Binder mutations against ATP synthase subunit delta

The target is ATP synthase subunit delta from Holdemania.

Target sequence: MASQVAERYGQALFELAKESGELVRWGQQARGLAAVVEENPQLLDFFNAVKISAEEKKQMVNTLFAGQVDSMFVHFLDLLIDKKRTKHTVEILRQFISLENAERGVAEGVVYSARKLAKEDVARIEQAMAKRQGQNLELTNRVDPRLISGIKVVIGNEVIDGSMKSKIESLKSELLKESR

Starting binder sequence: MDLVEFLKEFMKLSKKEKRELFEYYKSKVEESGYEAEKADESSEEDDLNYKRYLILLMYLAIQKVFGGDDDEQ

Backbone model:
Amino acid sequence: MASQVAERYGQALFELAKESGELVRWGQQARGLAAVVEENPQLLDFFNAVKISAEEKKQMVNTLFAGQVDSMFVHFLDLLIDKKRTKHTVEILRQFISLENAERGVAEGVVYSARKLAKEDVARIEQAMAKRQGQNLELTNRVDPRLISGIKVVIGNEVIDGSMKSKIESLKSELLKESR
Amino acid sequence: MDLVEFLKEFMKLSKKEKRELFEYYKSKVEESGYEAEKADESSEEDDLNYKRYLILLMYLAIQKVFGGDDDEQ
């Protein structure tokens, strides 16, 4: 199963990061690497191309990433190329990021809003939701004009739909108390 | 020129030259209708253009995420 591969490889990356004292730095690099692949899904075609040898793929990876990320990430990509598991790259990195977040006591999420929120409003939503979730939050704001009731927060698999009237009013009350 | 050498030469180019060369290879791939899943029907020239396009795309994506924001020519 793809999730079993992600669990094993993500756990291995996490343990190495802890042992080396590099957890924060590797976490930042893992997020960047995942973003590269997520934003450019055709890059998986490069890794899967039968007309590009494993040796060529590894040479390209080394040239592209050397000096940009810790050499461990280059070795990680090389290993996935050799094992023909490059389709799992994002999944593995996200598993590593999840483990890093858990170690830091942080959950990542997205706040959707009809209009762009000020940084201060995002921070207030983070604080209000952190109290509810029992952990620190790091939220990215994305605009979705189709929202009628203002905000929708997604943290992990949990969705807090702003269309639920009582939840909206409670969250708005917390937000407005801090904006005064 | 192999792909590593090609990339290294590309890295030496100005920002304007990089954009022009990337667009050149992007257009060559679009003209050929190249599809990675169907590559067994492609010519060696089309394969090379596709490889060059992908490596340039990957480089530019990496620079956007990891590289310095210094876009000076």

Every structure here is predicted, and every binding outcome is computed from those structures rather than measured.

Following D2T, how does the binder compare with the starting design, our first reference?

Prediction: It binds far better. Binder position 2 lies in a loop, and neither aspartate nor threonine holds a steady contact there. Elsewhere, binder L7, Y50 and L57 gain packing against target M60, D45 and N40, respectively. Binder L3 and I55 lose target M60 and L64, and binder A39 loses a backbone hydrogen bond to target K51. Removing a negative charge near target E56 may help, but the contacts do not explain so large a gain. This mutant becomes the reference.

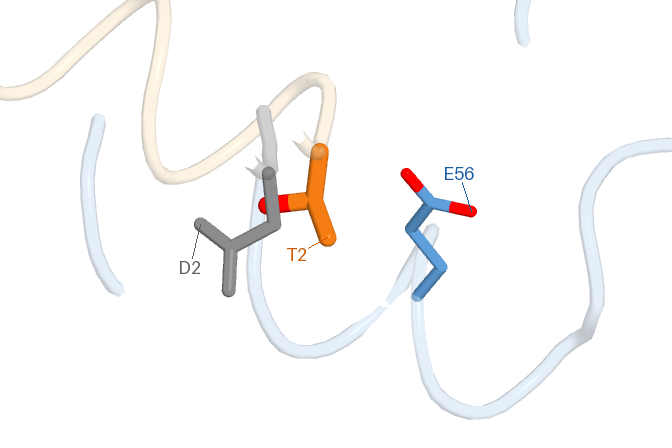
D2T near target E56, with the old side chain in gray, the new one in orange and the target in blue. Only one of the repeated predictions is pictured each time, with dashes for its possible hydrogen bonds; the discussion ignores those that don't recur across predictions.

Does M11Q compromise recognition of the target?

Prediction: Yes, severely. In binder helix 1, methionine and glutamine alike only graze target T63, yet binder Y50 and L54 both lose their packing against target D45. A polar side chain may unsettle this version of the binder, though the local contacts offer no explanation. The reference keeps M11.

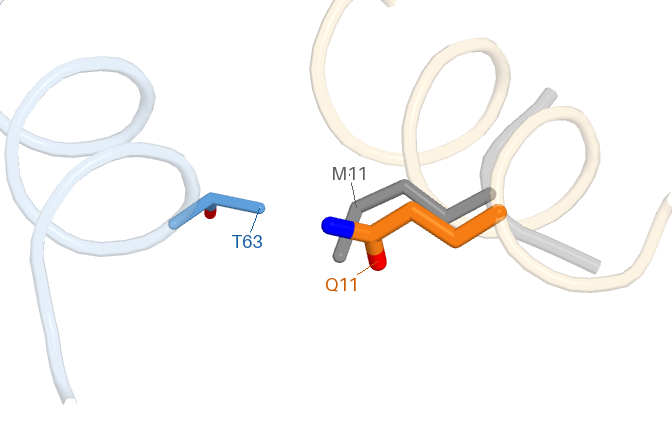
M11Q beside target T63.

Is pairing M11T with I62M likely to improve, impair or maintain binding?

Prediction: Likely to impair it greatly. Binder T11 gives up the faint contact with target T63. In binder helix 3, I62 rests against target V36, L64 and F65, whereas methionine keeps F65 and trades the others for L33. This pair alone cannot show which mutation does the damage, and neither is kept.

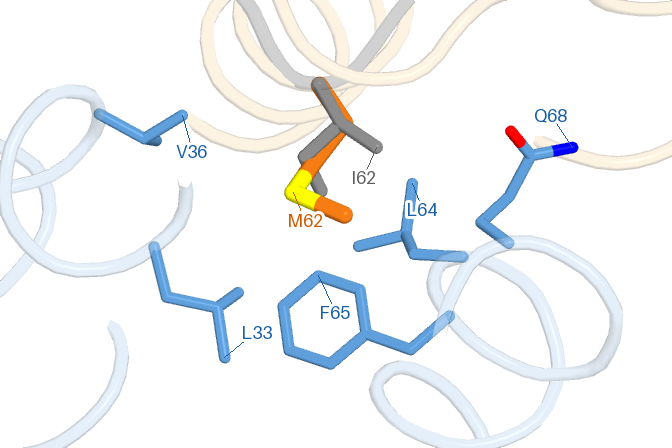
I62M among target L33, V36, L64, F65 and Q68.

Up, down or flat: where does binding go with M11G plus A61Y?

Prediction: Down, by a lot. In the reference, binder M11 brushes target T63, and binder A61, in helix 3, brushes target V36 and N40. The mutant cannot be placed reliably on the target, so its contacts are unknown. Glycine might loosen helix 1, or tyrosine might be too bulky for alanine's place. The reference stands.

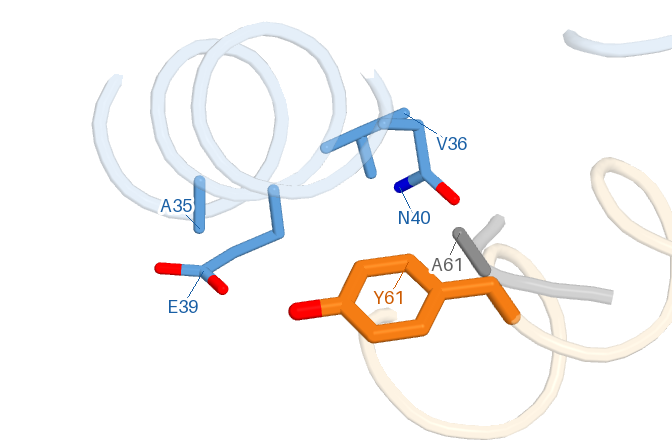
A61Y with target A35, V36, E39 and N40.

Does binding survive L7A intact?

Prediction: Yes, and it improves. Binder L7, in helix 1, lies against target M60, T63 and L64. Alanine reaches only M60, but binder M58 now meets target F65. One reading is that a smaller side chain on helix 1 lets helix 3 settle better onto the hydrophobic surface. L7A joins D2T in the reference.

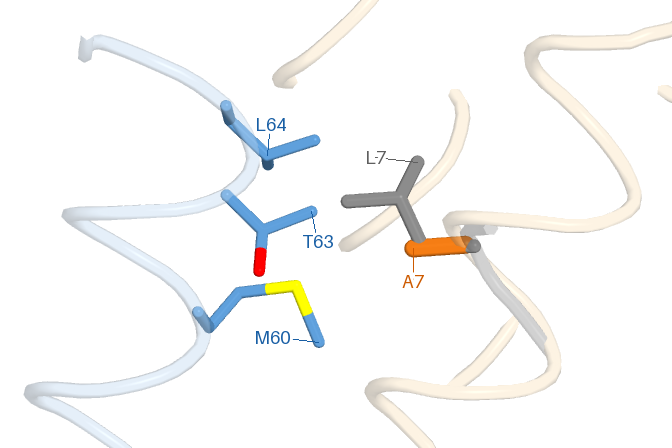
L7A facing target M60, T63 and L64.

Should we expect D47N with K51Y to leave binding intact, or change it?

Prediction: Change it, for the better. Both positions lie in binder helix 3. Binder D47 only skims target K51, while asparagine packs against it. The binder's own K51 touches target I52, and tyrosine extends that contact to target A49 and K51. The ring plausibly supplies a broad packing surface while removing a positive charge beside the target's lysine, but neither mutation is tested alone. Both enter the reference.

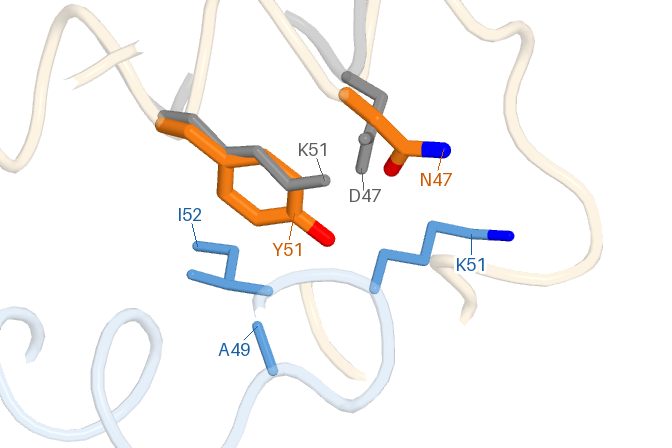
Binder mutations K51Y and D47N beside target A49, K51 and I52.

After V4F, how does binding compare with that of the reference?

Prediction: It is comparable. Binder V4, in helix 1, contacts target Q59 and M60. Phenylalanine retains only Q59, and binder K8 comes away from target T63. The larger hydrophobic group appears to fit without adding anything useful, so V4 stays.

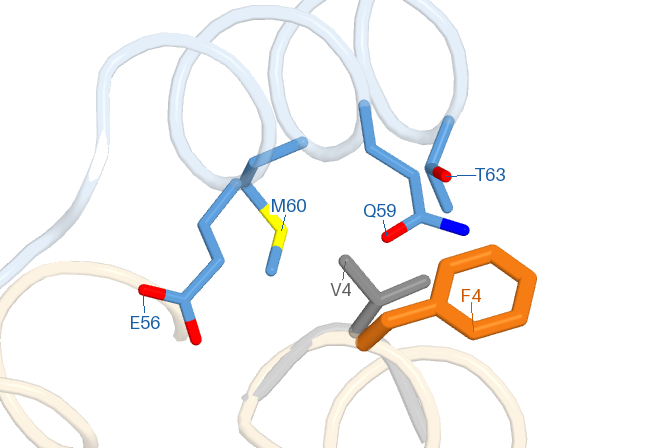
V4F near target E56, Q59, M60 and T63.

Does D40S compromise recognition of the target?

Prediction: No, recognition is essentially unaffected. Binder D40 sits in a loop, just within reach of target K51. Serine makes no lasting contact, and binder N47 also loses its packing on that lysine. Although the charges are opposite, the aspartate seems to contribute little. The reference is unchanged.

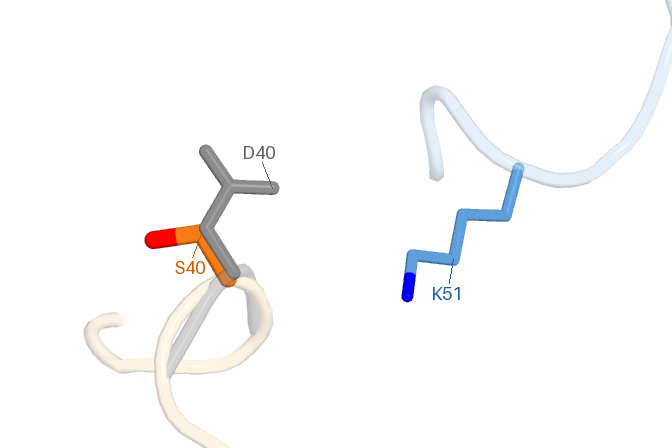
D40S near target K51.

Is A39S together with L54Y likely to improve, impair or maintain binding?

Prediction: Likely to impair it greatly. Binder L54, in helix 3, nestles against target Q42, D45 and F46, while tyrosine holds only Q42. In the binder loop, S39 loses alanine's slight touch on target K51. Binder E37 picks up target A49, but binder N47, Y50 and L57 lose packing on target K51, D45 and N40, respectively. A ring too large for leucine's site could explain these losses along the helix, though A39S may share the blame. Both are dropped.

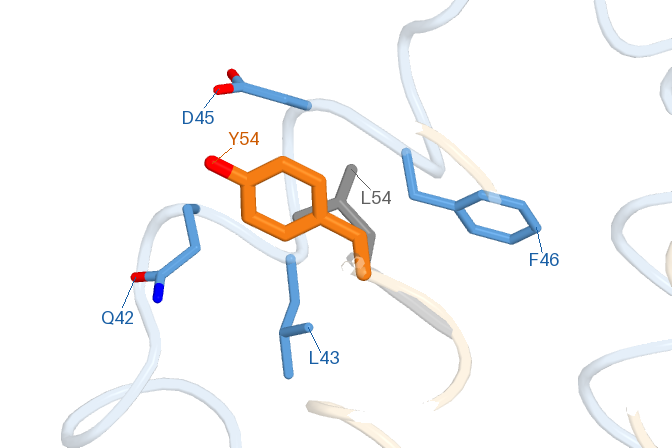
L54Y with target Q42, L43, D45 and F46.

Up, down or flat: what does I62M alone do to binding?

Prediction: Flat. Binder I62 now contacts target L64, F65 and Q68. Methionine meets L33 and F65, while binder F66 picks up target Q68. Either hydrophobic side chain seems to serve. This points toward M11T as the trouble in the earlier pair, although the reference has since changed. I62 stays.

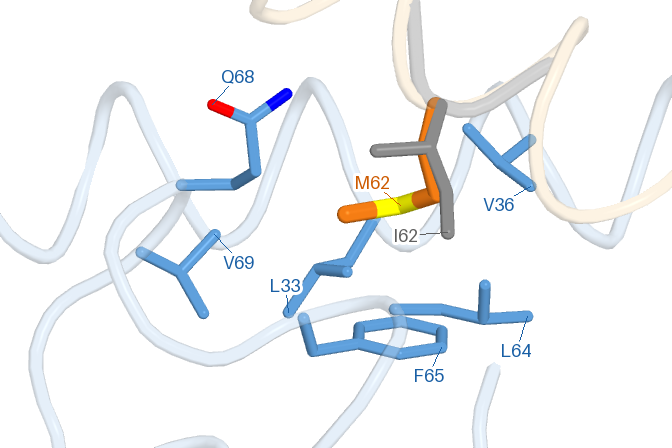
I62M among target L33, V36, L64, F65, Q68 and V69.

Does binding survive A39D plus F66D intact?

Prediction: No, it weakens. Binder F66, in helix 3, covers target Q29, G32, L33 and V69, whereas aspartate merely grazes Q29 and Q68. Binder D39 forms no stable contact, despite the nearby target K51. Binder Y51 gains target F46 and binder V65 shifts from target V36 to Q29, while binder N47 and I62 lose target K51 and L64. Replacing a ring with a charge on a largely nonpolar patch is the likelier cause, but it is not isolated. Neither mutation is kept.

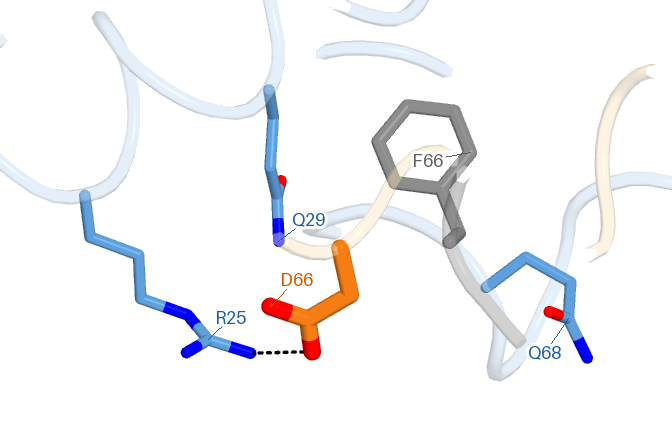
F66D near target R25, Q29 and Q68, with the old binder overlaid on the new pose.

Should we expect K8L with Q63N to leave binding intact, or change it?

Prediction: Leave it intact. In binder helix 1, leucine leans on target T63 as lysine does, suggesting that this contact needs no charge. In helix 3, the shorter N63 loses a glancing contact with target Q68, which binder F66 now reaches. The reference remains as it is.

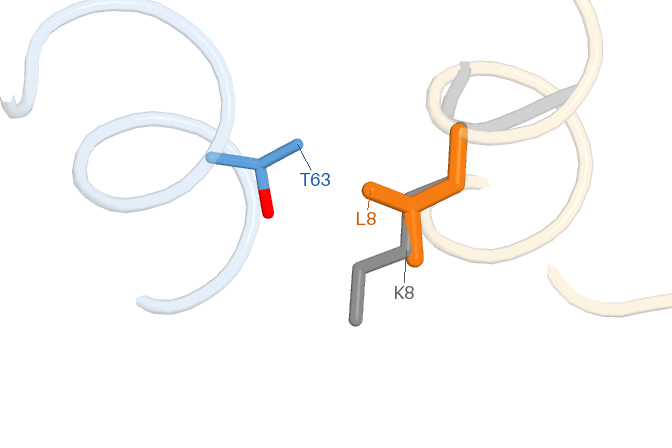
K8L beside target T63.

Following V4H, how does the binder compare with the reference?

Prediction: It binds comparably. Histidine keeps valine's contact with target Q59, leaves M60, and both touches and hydrogen-bonds to target T63. Meanwhile binder K8 loses its contact with that threonine. The gains and losses may simply cancel, and V4 is retained.

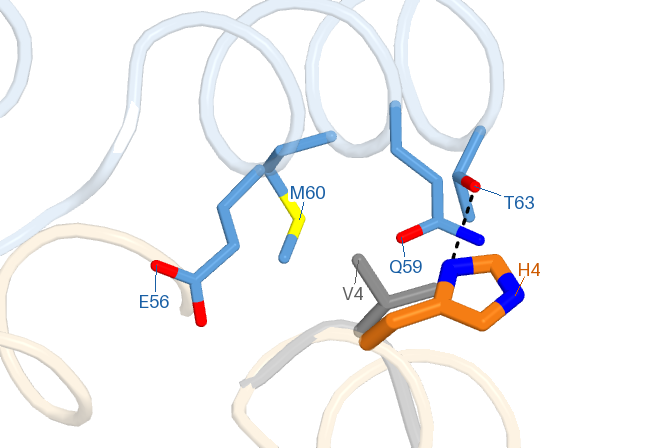
V4H near target E56, Q59, M60 and T63.

Does M11Q compromise recognition when made in the current reference?

Prediction: No, recognition is about the same. Both side chains lightly touch target T63 and L64, and binder K8 loses its packing on T63. The same mutation is very costly before L7A, D47N and K51Y are added, so its effect appears to depend on the rest of the binder. The contacts do not reveal which addition brings the tolerance. M11 stays.

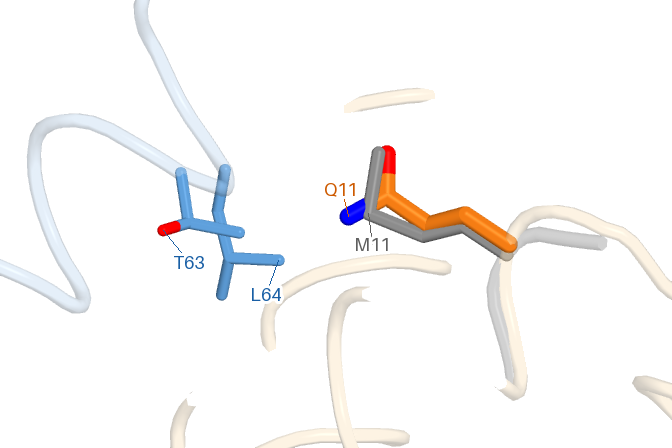
M11Q beside target T63 and L64.

Is A36Y likely to improve, impair or maintain binding?

Prediction: Likely to maintain it. Binder A36, in a loop, rests on target D45. Tyrosine keeps that contact, extends to target N48 and A49, and hydrogen-bonds to their backbone. The extra contacts bring no clear benefit, perhaps because ordering a loop and displacing water have costs of their own. The mutation is not carried forward.

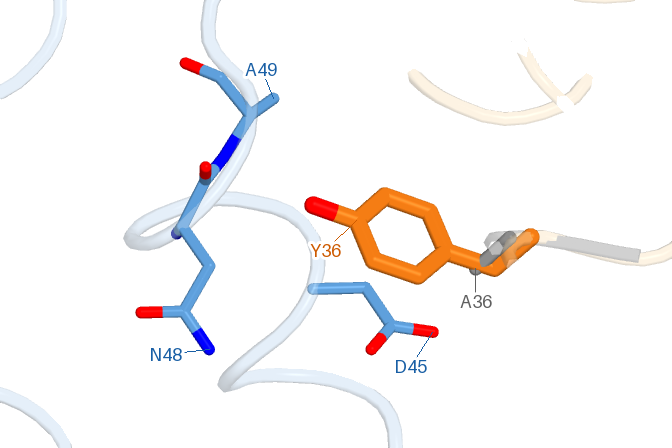
A36Y with target D45, N48 and A49.

Up, down or flat: how does binding respond to L54T plus I62G?

Prediction: Down. Binder L54 fits against target Q42, D45 and F46, but threonine only skims Q42, L43 and F46. Binder I62 meets target L64, F65 and Q68, but glycine scarcely reaches V36 and F65. Binder Q63 gains a hydrogen bond to target Q68, and binder N47 slips off target K51. Both mutations remove hydrophobic bulk from helix 3, and glycine may also destabilize it, so either could be responsible. Neither is kept.

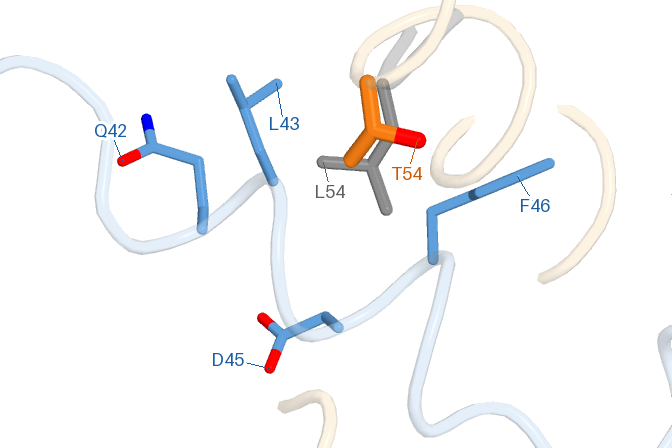
L54T with target Q42, L43, D45 and F46.

The best design overall carries D2T, L7A, D47N and K51Y. It is predicted to bind far better than the start, and its interface is modelled with confidence.

Final binder sequence: MTLVEFAKEFMKLSKKEKRELFEYYKSKVEESGYEAEKADESSEEDNLNYYRYLILLMYLAIQKVFGGDDDEQ

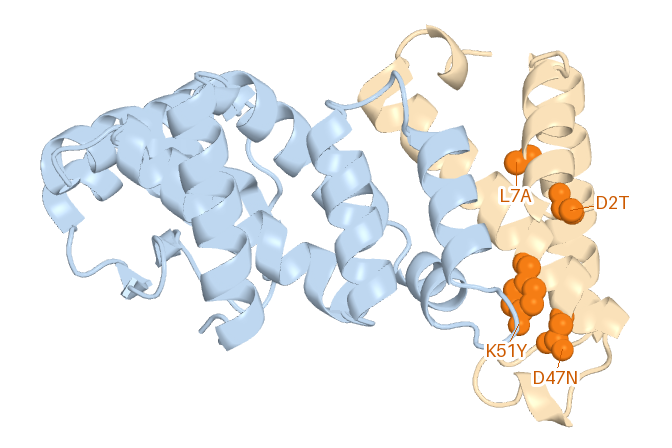
The whole final complex, with the target in pale blue, the binder in pale orange and the side chains that differ from the start as orange spheres.

For this target, the predictions favor a hydrophobic face along binder helix 3. Binder L54, I55, L57, M58, Y59 and I62 cover the surface around target L43, F46, M60, L64 and F65, while binder V65 and F66 continue onto target G32, L33, V36 and V69. Leucine at 54, isoleucine or methionine at 62, and phenylalanine at 66 suit this face. Earlier in the helix, binder Y50 hydrogen-bonds to target D45, and the neutral pair N47 and Y51 is preferred to the charged pair beside target K51 and I52.

Near the binder's N terminus, the predictions favor threonine over aspartate at 2 and a small alanine at 7, facing target M60. Binder positions 4, 8, 36, 40 and 63 accept the substitutions tried without clear gain, even where hydrogen bonds are added.

The predictions disfavor mutants with tyrosine or threonine at binder position 54, tyrosine at 61, glycine at 62 or aspartate at 66, though each is seen only alongside another mutation. Methionine is the safest choice at binder position 11, where the predicted cost of replacement depends on the surrounding design.